# Side-chain swaps in a nanobody against a DUF559 protein

The target is a DUF559 domain-containing protein from Mycobacteriales.

Target sequence: MVAGLSASALLGSKWVDGSGAAELIYRNHKAPKGLRVHRESLLAGEVARVDGLAVTSAARTAFDLGRWLPPHTAVERLDALIAATGVSPSEILQISDMHPGARGLVALGRALELVDGGAESPQETRTRLLLVRAGFPKPQTQIRVYTRDGEFVARIDMGWEDVKVGVEFDGAQHWTDPHQRSRDVDRSAGLSAEGWNIIRVTSEMLRHRAGTIVARVDEAFRTAMSSGNLARDFGRFAS

Starting nanobody and first template, numbered sequentially: EVQLVESGGGLVQAGGSLRLSCVASGITVSTSSIAWYRQPPGNERDWVATIWPKRILYADSVKGRFTVSRDNAKNTLYLQMNSLEPEDTATYYCWDMTYGIWGQGTLVTVSS

This is the structural model for those sequences.
């Protein structure tokens, strides 16, 4: 039975490293070279088929990943699986209820509190988790911005719509394409015209300058709160 | 229905202290993003402070003098105001970020 990261990849998850050992659930604990074998119980409804291969279902795959992986990696992999399959935390918890006494249930529960299938890369997940750990409200992901006239402006990785503060991860490919750079300038102007303040985050910042990210988001909130650029019901200000 | 009710306003001399309350219903203060605003007579509303579950922000004009806290059992947010100055005279409102709901306000008057 294909399981874990291998099942996640077959179910359509992106960003799975192909250099790792293939993962299986099997009754025999002997593992051939290049395979990682887990001895686990599987119940009816925890198996699916992908191109004739027997794989753990989306919910069971999420249940395994959340228990087997380190906490930060678990959330990244669960975000990708949720994005690919549409599996919900409640469906994953139903698997958990059918396996009382399984190892890692506390870790799974904690990971499920942090997941968001709107993350489109591991770096977006890491950025979101940094903001949550710093004490900001959990941001919304994939925010769509429109003009007054209903014209689409942009989709923001994450942020807080009520205060128009956004946070975006800038990938390396973005910096090397002149056409993409020009579109980025136009996009930024459009977002600014709609009152958005966007904090851009790079890999270097995530690795070495997390405090800079937090400080810039903090300043963006202070500015938004001070400017009165708030809440749909501004009519109550007049009194 | 979400409601916010401020209380604790009144007349106080410059240099004095006052504590305002914001009682919430329909939302849970411990998991909410709530802000204090004030509107000086004849002026626009000014931001004072914001509290999240694990973070507090203050406007520069009140930093060090004002403290936000909450009592989760009473579902109440507090604004402790110390070293009050006449320019702190305003109607103080609390505001919920998720629903965009304002309270009715409580008047604070700081005399010289």
């Amino acid at each position: 039975m294909v399981a874990g990261l291998s099942a996640s990849a077959l179910l359509g998850s992106k960003w799975v490293d192909g250099s790792g050992a293939a993962e299986l659930i099997y009754r025999n604990h002997k593992a051939p070279k290049g395979l990682r074998v887990h001895r686990e119980s599987l119940l009816a409804g925890e198996v699916a088929r992908v191109d004739g291969l027997a794989v753990t279902s989306a919910a069971r795959t999420a249940f395994d990943l959340g228990r087997w992986l380190p906490p930060h990696t678990a959330v990244e992999r669960l975000d990708a699986l949720i994005a690919a399959t549409g599996v919900s935390p409640s469906e994953i918890l139903q698997i958990s209820d059918m396996h009382p006494g399984a190892r890692g249930l506390v870790a799974l529960g904690r990971a499920l509190e942090l997941v968001d299938g709107g993350a489109e890369s591991p770096q977006e997940t890491r950025t979101r988790l940094l903001l949550v750990r710093a004490g900001f409200p959990k941001p919304q992901t994939q925010i769509r911005v429109y003009t007054r006239d209903g014209e689409f402006v942009a989709r923001i990785d994450m942020g807080w719509e009520d205060v128009k503060v956004g946070v975006e991860f800038d990938g390396a490919q973005h910096w090397t394409d002149p056409h993409q750079r020009s579109r980025d300038v136009d996009r930024s102007a459009g977002l600014s015209a709609e009152g958005w303040n966007i904090i851009r985050v790079t890999s270097e910042m995530l690795r070495h300058r997390a405090g800079t990210i937090v400080a810039r988001v903090d300043e963006a909130f202070r500015t938004a709160m001070s400017s009165g650029n708030l809440a749909r019901d501004f009519g109550r200000f007049a009194s | 229905e979400v409601q916010l009710v401020e209380s604790g306003g009144g007349l106080v001399q410059a240099g004095g202290s006052l504590r305002l309350s914001c009682v919430a219903s329909g939302i849970t203060v411990s998991t909410s993003s709530i802000a204090w605003y004030r509107q000086p007579p004849g002026n626009e509303r000014d931001w004072v402070a914001t509290i999240w579950p694990k973070r507090i922000l203050y406007a520069d004009s009140v930093k060090g003098r004002f403290t936000v806290s909450r009592d989760n059992a009473k579902n109440t947010l507090y604004l402790q105001m110390n070293s009050l100055e006449p320019e702190d005279t305003a109607t103080y409102y609390c505001w919920d970020m998720t629903y965009g709901i304002w309270g009715q306000g409580t008047l604070v008057t700081v005399s010289s």

All structures and outcomes here are computed predictions about the interface, not measurements.

## 1. L57R

Problem: The binder's Leu57, in CDR2, packs against the target's Phe221 and Arg222. Predict the effect of L57R on complex formation.

Solution: Complex formation is predicted to be strongly disfavoured, so the template stays. No reliable pose emerges. A long, positive side chain probably sits badly beside the target's positive Arg222.

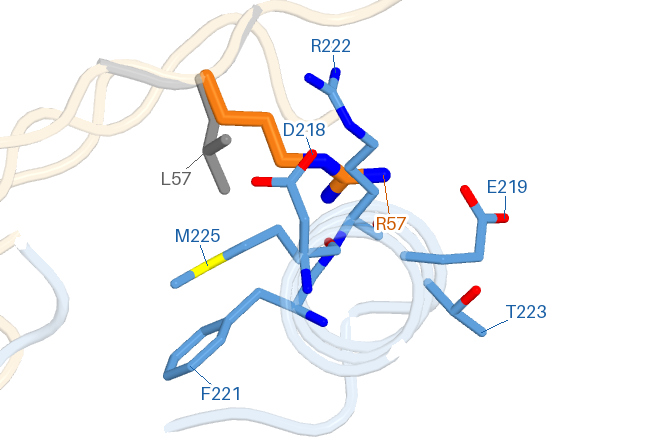
L57R overlaid on the earlier pose near target Asp218, Phe221 and Arg222, with the old side chain gray, the new one orange and target residues blue. Only one of the repeated predictions is pictured each time, with dashes for its possible hydrogen bonds; the discussion ignores those that don't recur across predictions.

## 2. L57F

Problem: Is it worth trying L57F at the same spot against target Phe221 and Arg222?

Solution: Probably not; binding is predicted to fall, and leucine stays. Phe57 meets target Asp218 instead. Binder Asp60 gains a salt bridge to target Arg222, but binder Tyr37 loses its hydrogen bond to the target's Met225 backbone. The bulkier ring may shift the binder's seating.

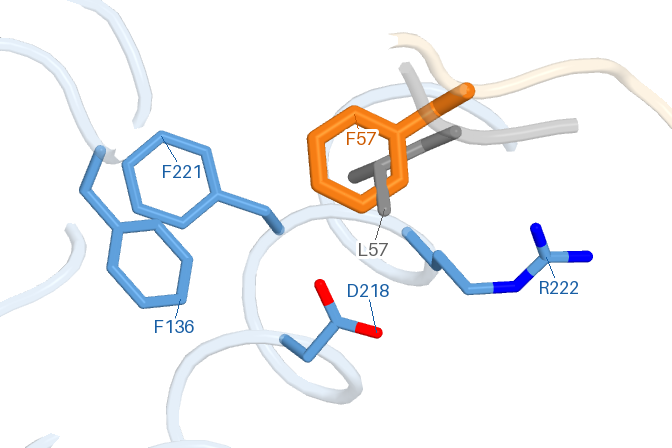
L57F beside target Phe136, Asp218, Phe221 and Arg222.

## 3. W52F

Problem: The binder's Trp52, in CDR2, rests on target Phe136, Pro137 and Phe221. Can W52F be ordered without an expected loss of binding?

Solution: Yes, binding is predicted to improve, and this candidate becomes the template. Phe52 keeps the same partners, so contacts alone do not explain the gain. A smaller, wholly nonpolar ring may fit this hydrophobic patch more comfortably.

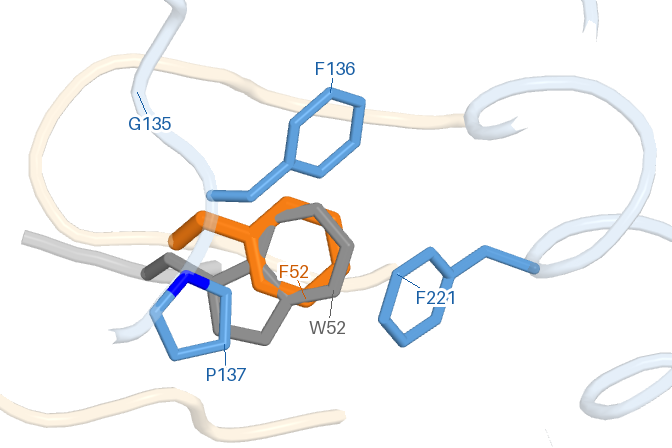
W52F beside target Phe136, Pro137 and Phe221.

## 4. Y58F

Problem: The backbone of the binder's Tyr58, in CDR2, hydrogen-bonds to target Arg222. Is Y58F predicted to bind better than the template?

Solution: No, they are predicted to be on par, and tyrosine stays. The bond persists, as it does not involve the deleted hydroxyl.

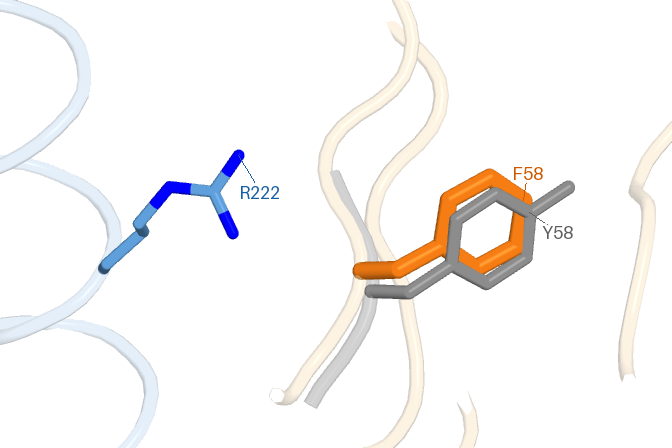
Y58F beside target Arg222.

## 5. S33W

Problem: The binder's Ser33, in CDR1, only grazes target Pro137. Is S33W predicted to bind less well than the template?

Solution: No, about as well in the prediction; the swap is not kept. Trp33 reaches target Pro137, Trp160, Val163 and Phe221, while binder Met97 loses its contact with Val163. The ring may partly replace existing packing.

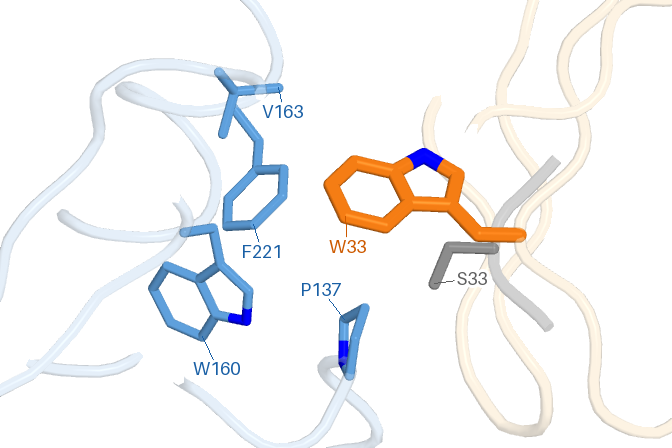
S33W beside target Pro137, Trp160, Val163 and Phe221.

## 6. L57W

Problem: In the current template, binder Leu57 leans on target Phe221. Predict the effect of L57W on complex formation.

Solution: Complex formation is predicted to be heavily disfavoured, and the template stands. The candidate finds no dependable pose. Like arginine and phenylalanine, tryptophan is larger than leucine, which suggests limited room against this target helix.

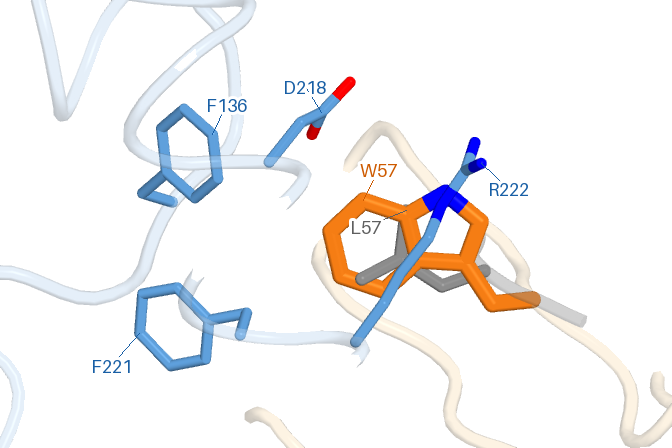
L57W beside target Phe136, Asp218, Phe221 and Arg222.

## 7. Y58L

Problem: Binder Tyr58 holds target Arg222 through its backbone. Is Y58L worth making?

Solution: Not for binding; no real change is expected, so tyrosine stays. Leu58 makes the same backbone bond, suggesting that the ring contributes little.

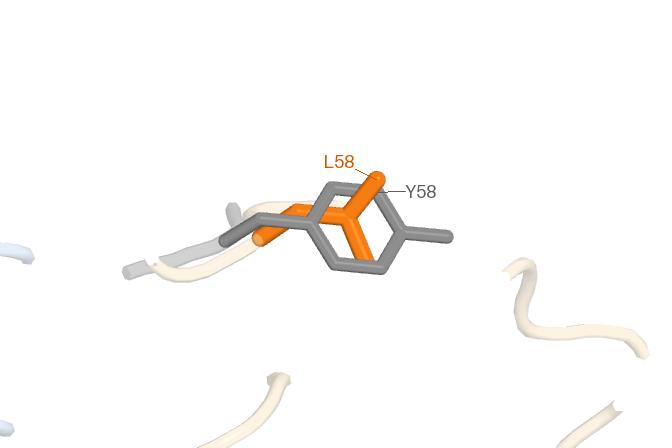
Y58L, with no target residue near enough to be drawn.

## 8. F52T

Problem: Binder Phe52 sits against target Phe136, Pro137 and Phe221. Can F52T be ordered without an expected loss of binding?

Solution: No, binding is predicted to drop sharply, and Phe52 remains. The model cannot place this candidate with confidence. Threonine is probably too short and polar to cover the patch.

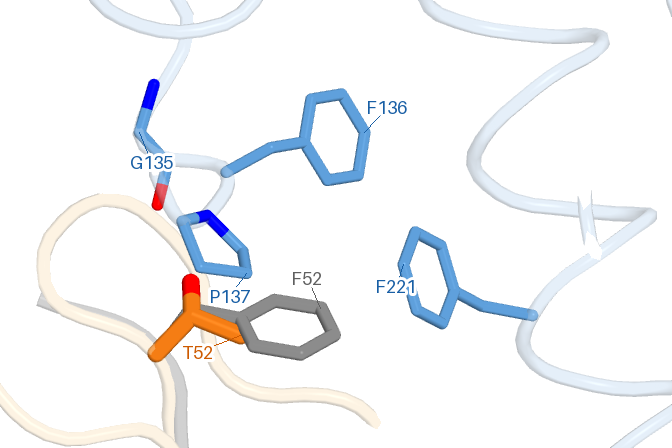
F52T overlaid on the earlier pose near target Phe136, Pro137 and Phe221.

## 9. F52Y

Problem: F52Y adds a hydroxyl to the binder ring facing target Phe136, Pro137 and Phe221. Is this candidate predicted to be the better binder?

Solution: No, it is predicted to be far poorer and is dropped. Tyr52 keeps target Pro137 and Phe221 but loses Phe136, and binder Thr50 leaves target Met225. A polar tip probably fits badly here, displacing the ring.

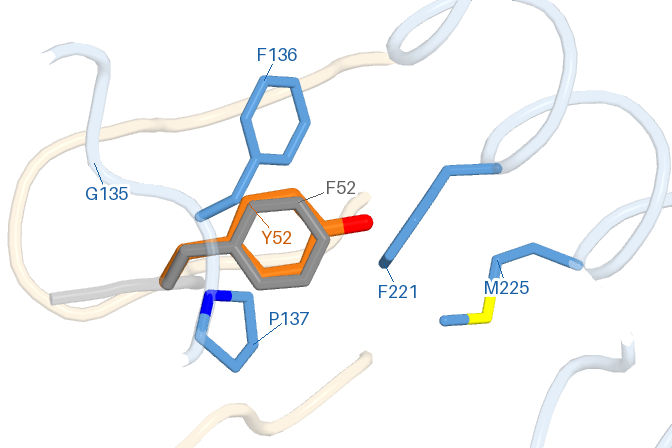
F52Y beside target Phe136, Pro137, Phe221 and Met225.

## 10. R55W

Problem: The binder's Arg55, in CDR2, forms a salt bridge with target Asp218, hydrogen-bonds to the Ala134 backbone and lies along Gly135 and Phe136. Is R55W predicted to bind less well than the template?

Solution: Yes, much less well in the prediction, so arginine stays. No trustworthy pose is found. Tryptophan has neither the charge to pair with target Asp218 nor arginine's flexible reach, which likely explains the loss.

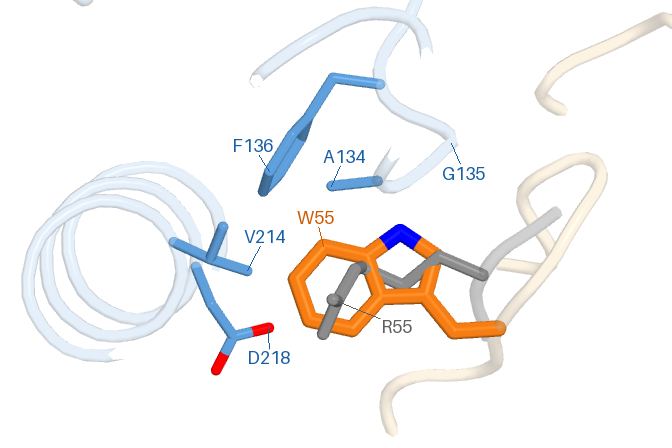
R55W beside target Ala134, Gly135, Phe136 and Asp218.

## 11. S33L

Problem: Binder Ser33 makes only glancing contact with target Pro137. Predict the effect of S33L on complex formation.

Solution: Complex formation is predicted to be essentially unaffected, and serine stays. Leu33 packs against target Pro137, Phe221 and Met225, while binder Thr50 loses Met225. As with tryptophan, new packing may be offset by a neighbour's loss.

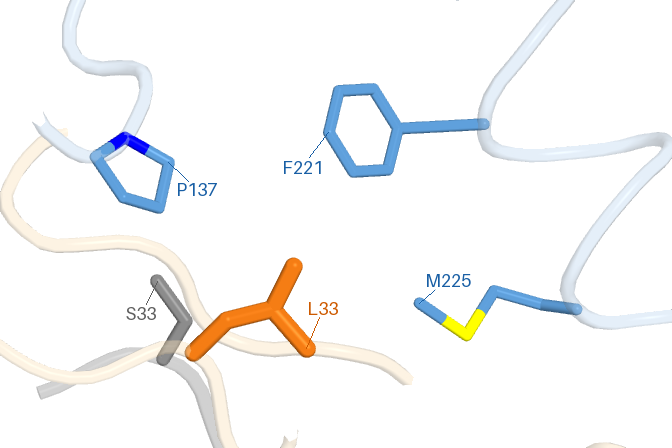
S33L beside target Pro137, Phe221 and Met225.

## 12. M97F

Problem: The binder's Met97, in CDR3, nestles against target Trp160, Val163 and Phe221. Is M97F worth making?

Solution: Probably not; weaker binding is predicted, and the template is unchanged. Phe97 keeps target Val163 and gains Met225, but gives up Trp160 and Phe221. Flexible methionine probably follows this surface better than a rigid ring.

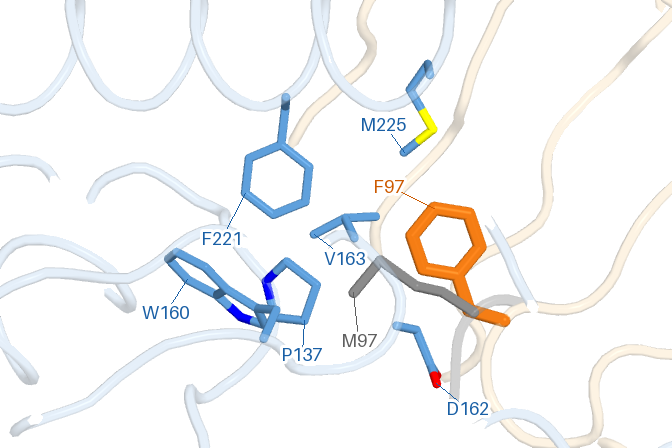
M97F beside target Trp160, Val163, Phe221 and Met225.

## 13. T98Y

Problem: The binder's Thr98, in CDR3, just brushes target Asp162. Can T98Y be ordered without an expected loss of binding?

Solution: Yes, binding is expected to hold steady, though the swap is not carried forward. Tyr98 also only skims target Asp162, so this position seems peripheral.

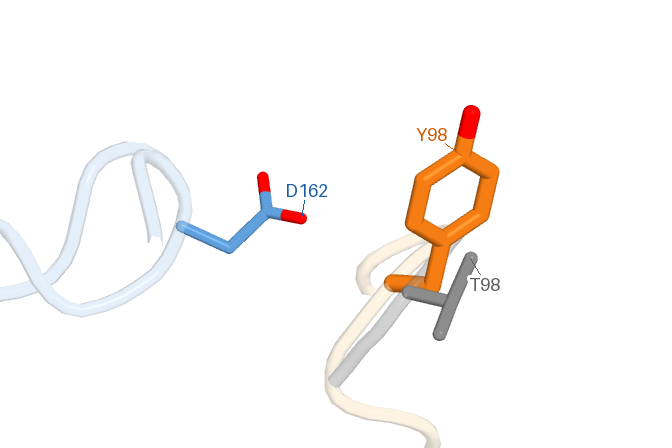
T98Y beside target Asp162.

## 14. K54G

Problem: The binder's Lys54, in CDR2, rests against target Gly135. Is K54G predicted to bind better than the template?

Solution: Yes, it is the better binder in the prediction and becomes the template. Gly54 forms a backbone-to-backbone hydrogen bond with target Gly135. Binder Pro53 now packs on target Pro137, and binder Tyr93 on target Phe237. With no side chain and a freer backbone, glycine probably lets the loops draw closer.

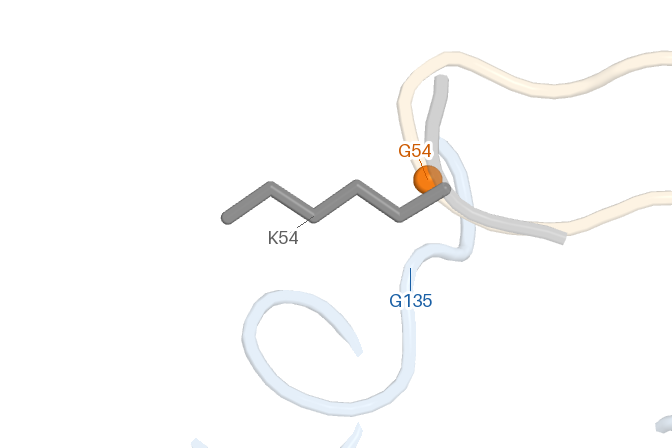
K54G beside target Gly135.

## 15. L57F

Problem: With Phe52 and Gly54 in place, binder Leu57 touches target Asp218. Is L57F predicted to bind less well than this template?

Solution: Yes, far less well by prediction, so leucine stays. Phe57 contacts target Phe136, Asp218, Phe221 and Arg222, but its binder neighbours let go: Phe52 loses target Phe136, Pro53 loses Pro137, and Gly54 loses its bond to Gly135. The ring seems to wedge CDR2 away from the target loop.

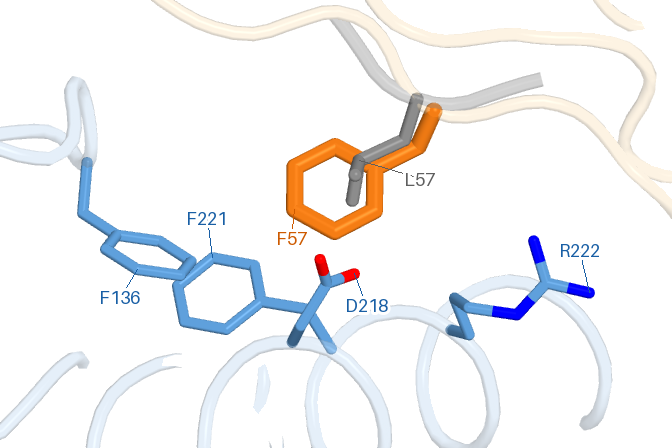
L57F beside target Phe136, Asp218, Phe221 and Arg222.

## 16. R55Y

Problem: Binder Arg55 pairs with target Asp218, bonds to the Ala134 backbone and packs along Gly135 and Phe136. Predict the effect of R55Y on complex formation.

Solution: Complex formation is predicted to be strongly disfavoured, and arginine stays. Tyr55 touches target Gly135, Phe136 and Asp218 but makes neither the salt bridge nor the hydrogen bond. Binder Phe52 and Pro53 also lose contacts. Packing apparently cannot replace these polar anchors.

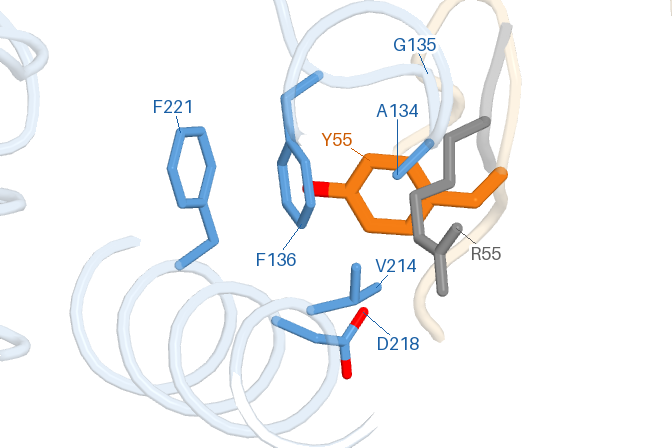
R55Y beside target Ala134, Gly135, Phe136 and Asp218.

## What this target wants

The best design is W52F+K54G. It is predicted to bind far better than the starting nanobody, with a moderately confident modelled interface.

Final sequence: EVQLVESGGGLVQAGGSLRLSCVASGITVSTSSIAWYRQPPGNERDWVATIFPGRILYADSVKGRFTVSRDNAKNTLYLQMNSLEPEDTATYYCWDMTYGIWGQGTLVTVSS

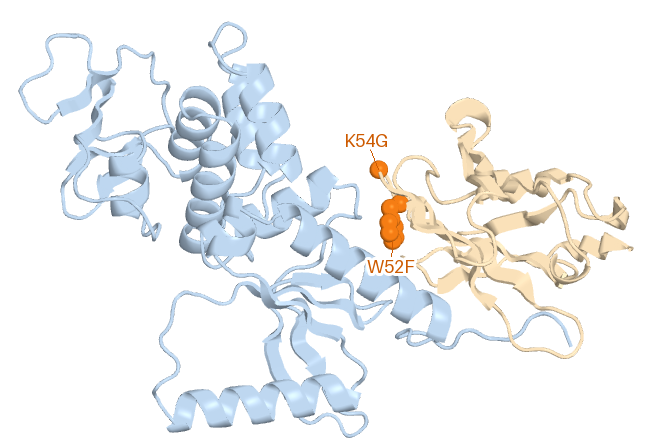
The final complex, with the target pale blue, the binder pale orange and the side chains that differ from the start as orange spheres.

The predictions favour a binder whose CDR2 fits closely against the target's Gly135–Pro137 loop and the helix bearing Asp218 and Phe221. That means a compact, nonpolar ring at binder position 52, glycine at 54 for a backbone hydrogen bond, arginine at 55 to pair with target Asp218, and modestly sized leucine at 57. In CDR3, flexible methionine is favoured at 97.

Other modelled contacts are untested by swaps. Binder Tyr37, Trp47, Thr50 and Trp95 gather around target Met225, while binder Arg45, Tyr93 and Trp102 pack against target Phe237. Binder positions 33, 58 and 98 tolerate the swaps tried, with no predicted gain.

The predictions argue against threonine or tyrosine at binder position 52, aromatic rings at 55, larger side chains at 57 and phenylalanine at 97. A side chain's extra contacts bring no predicted benefit here when they cost its neighbours theirs.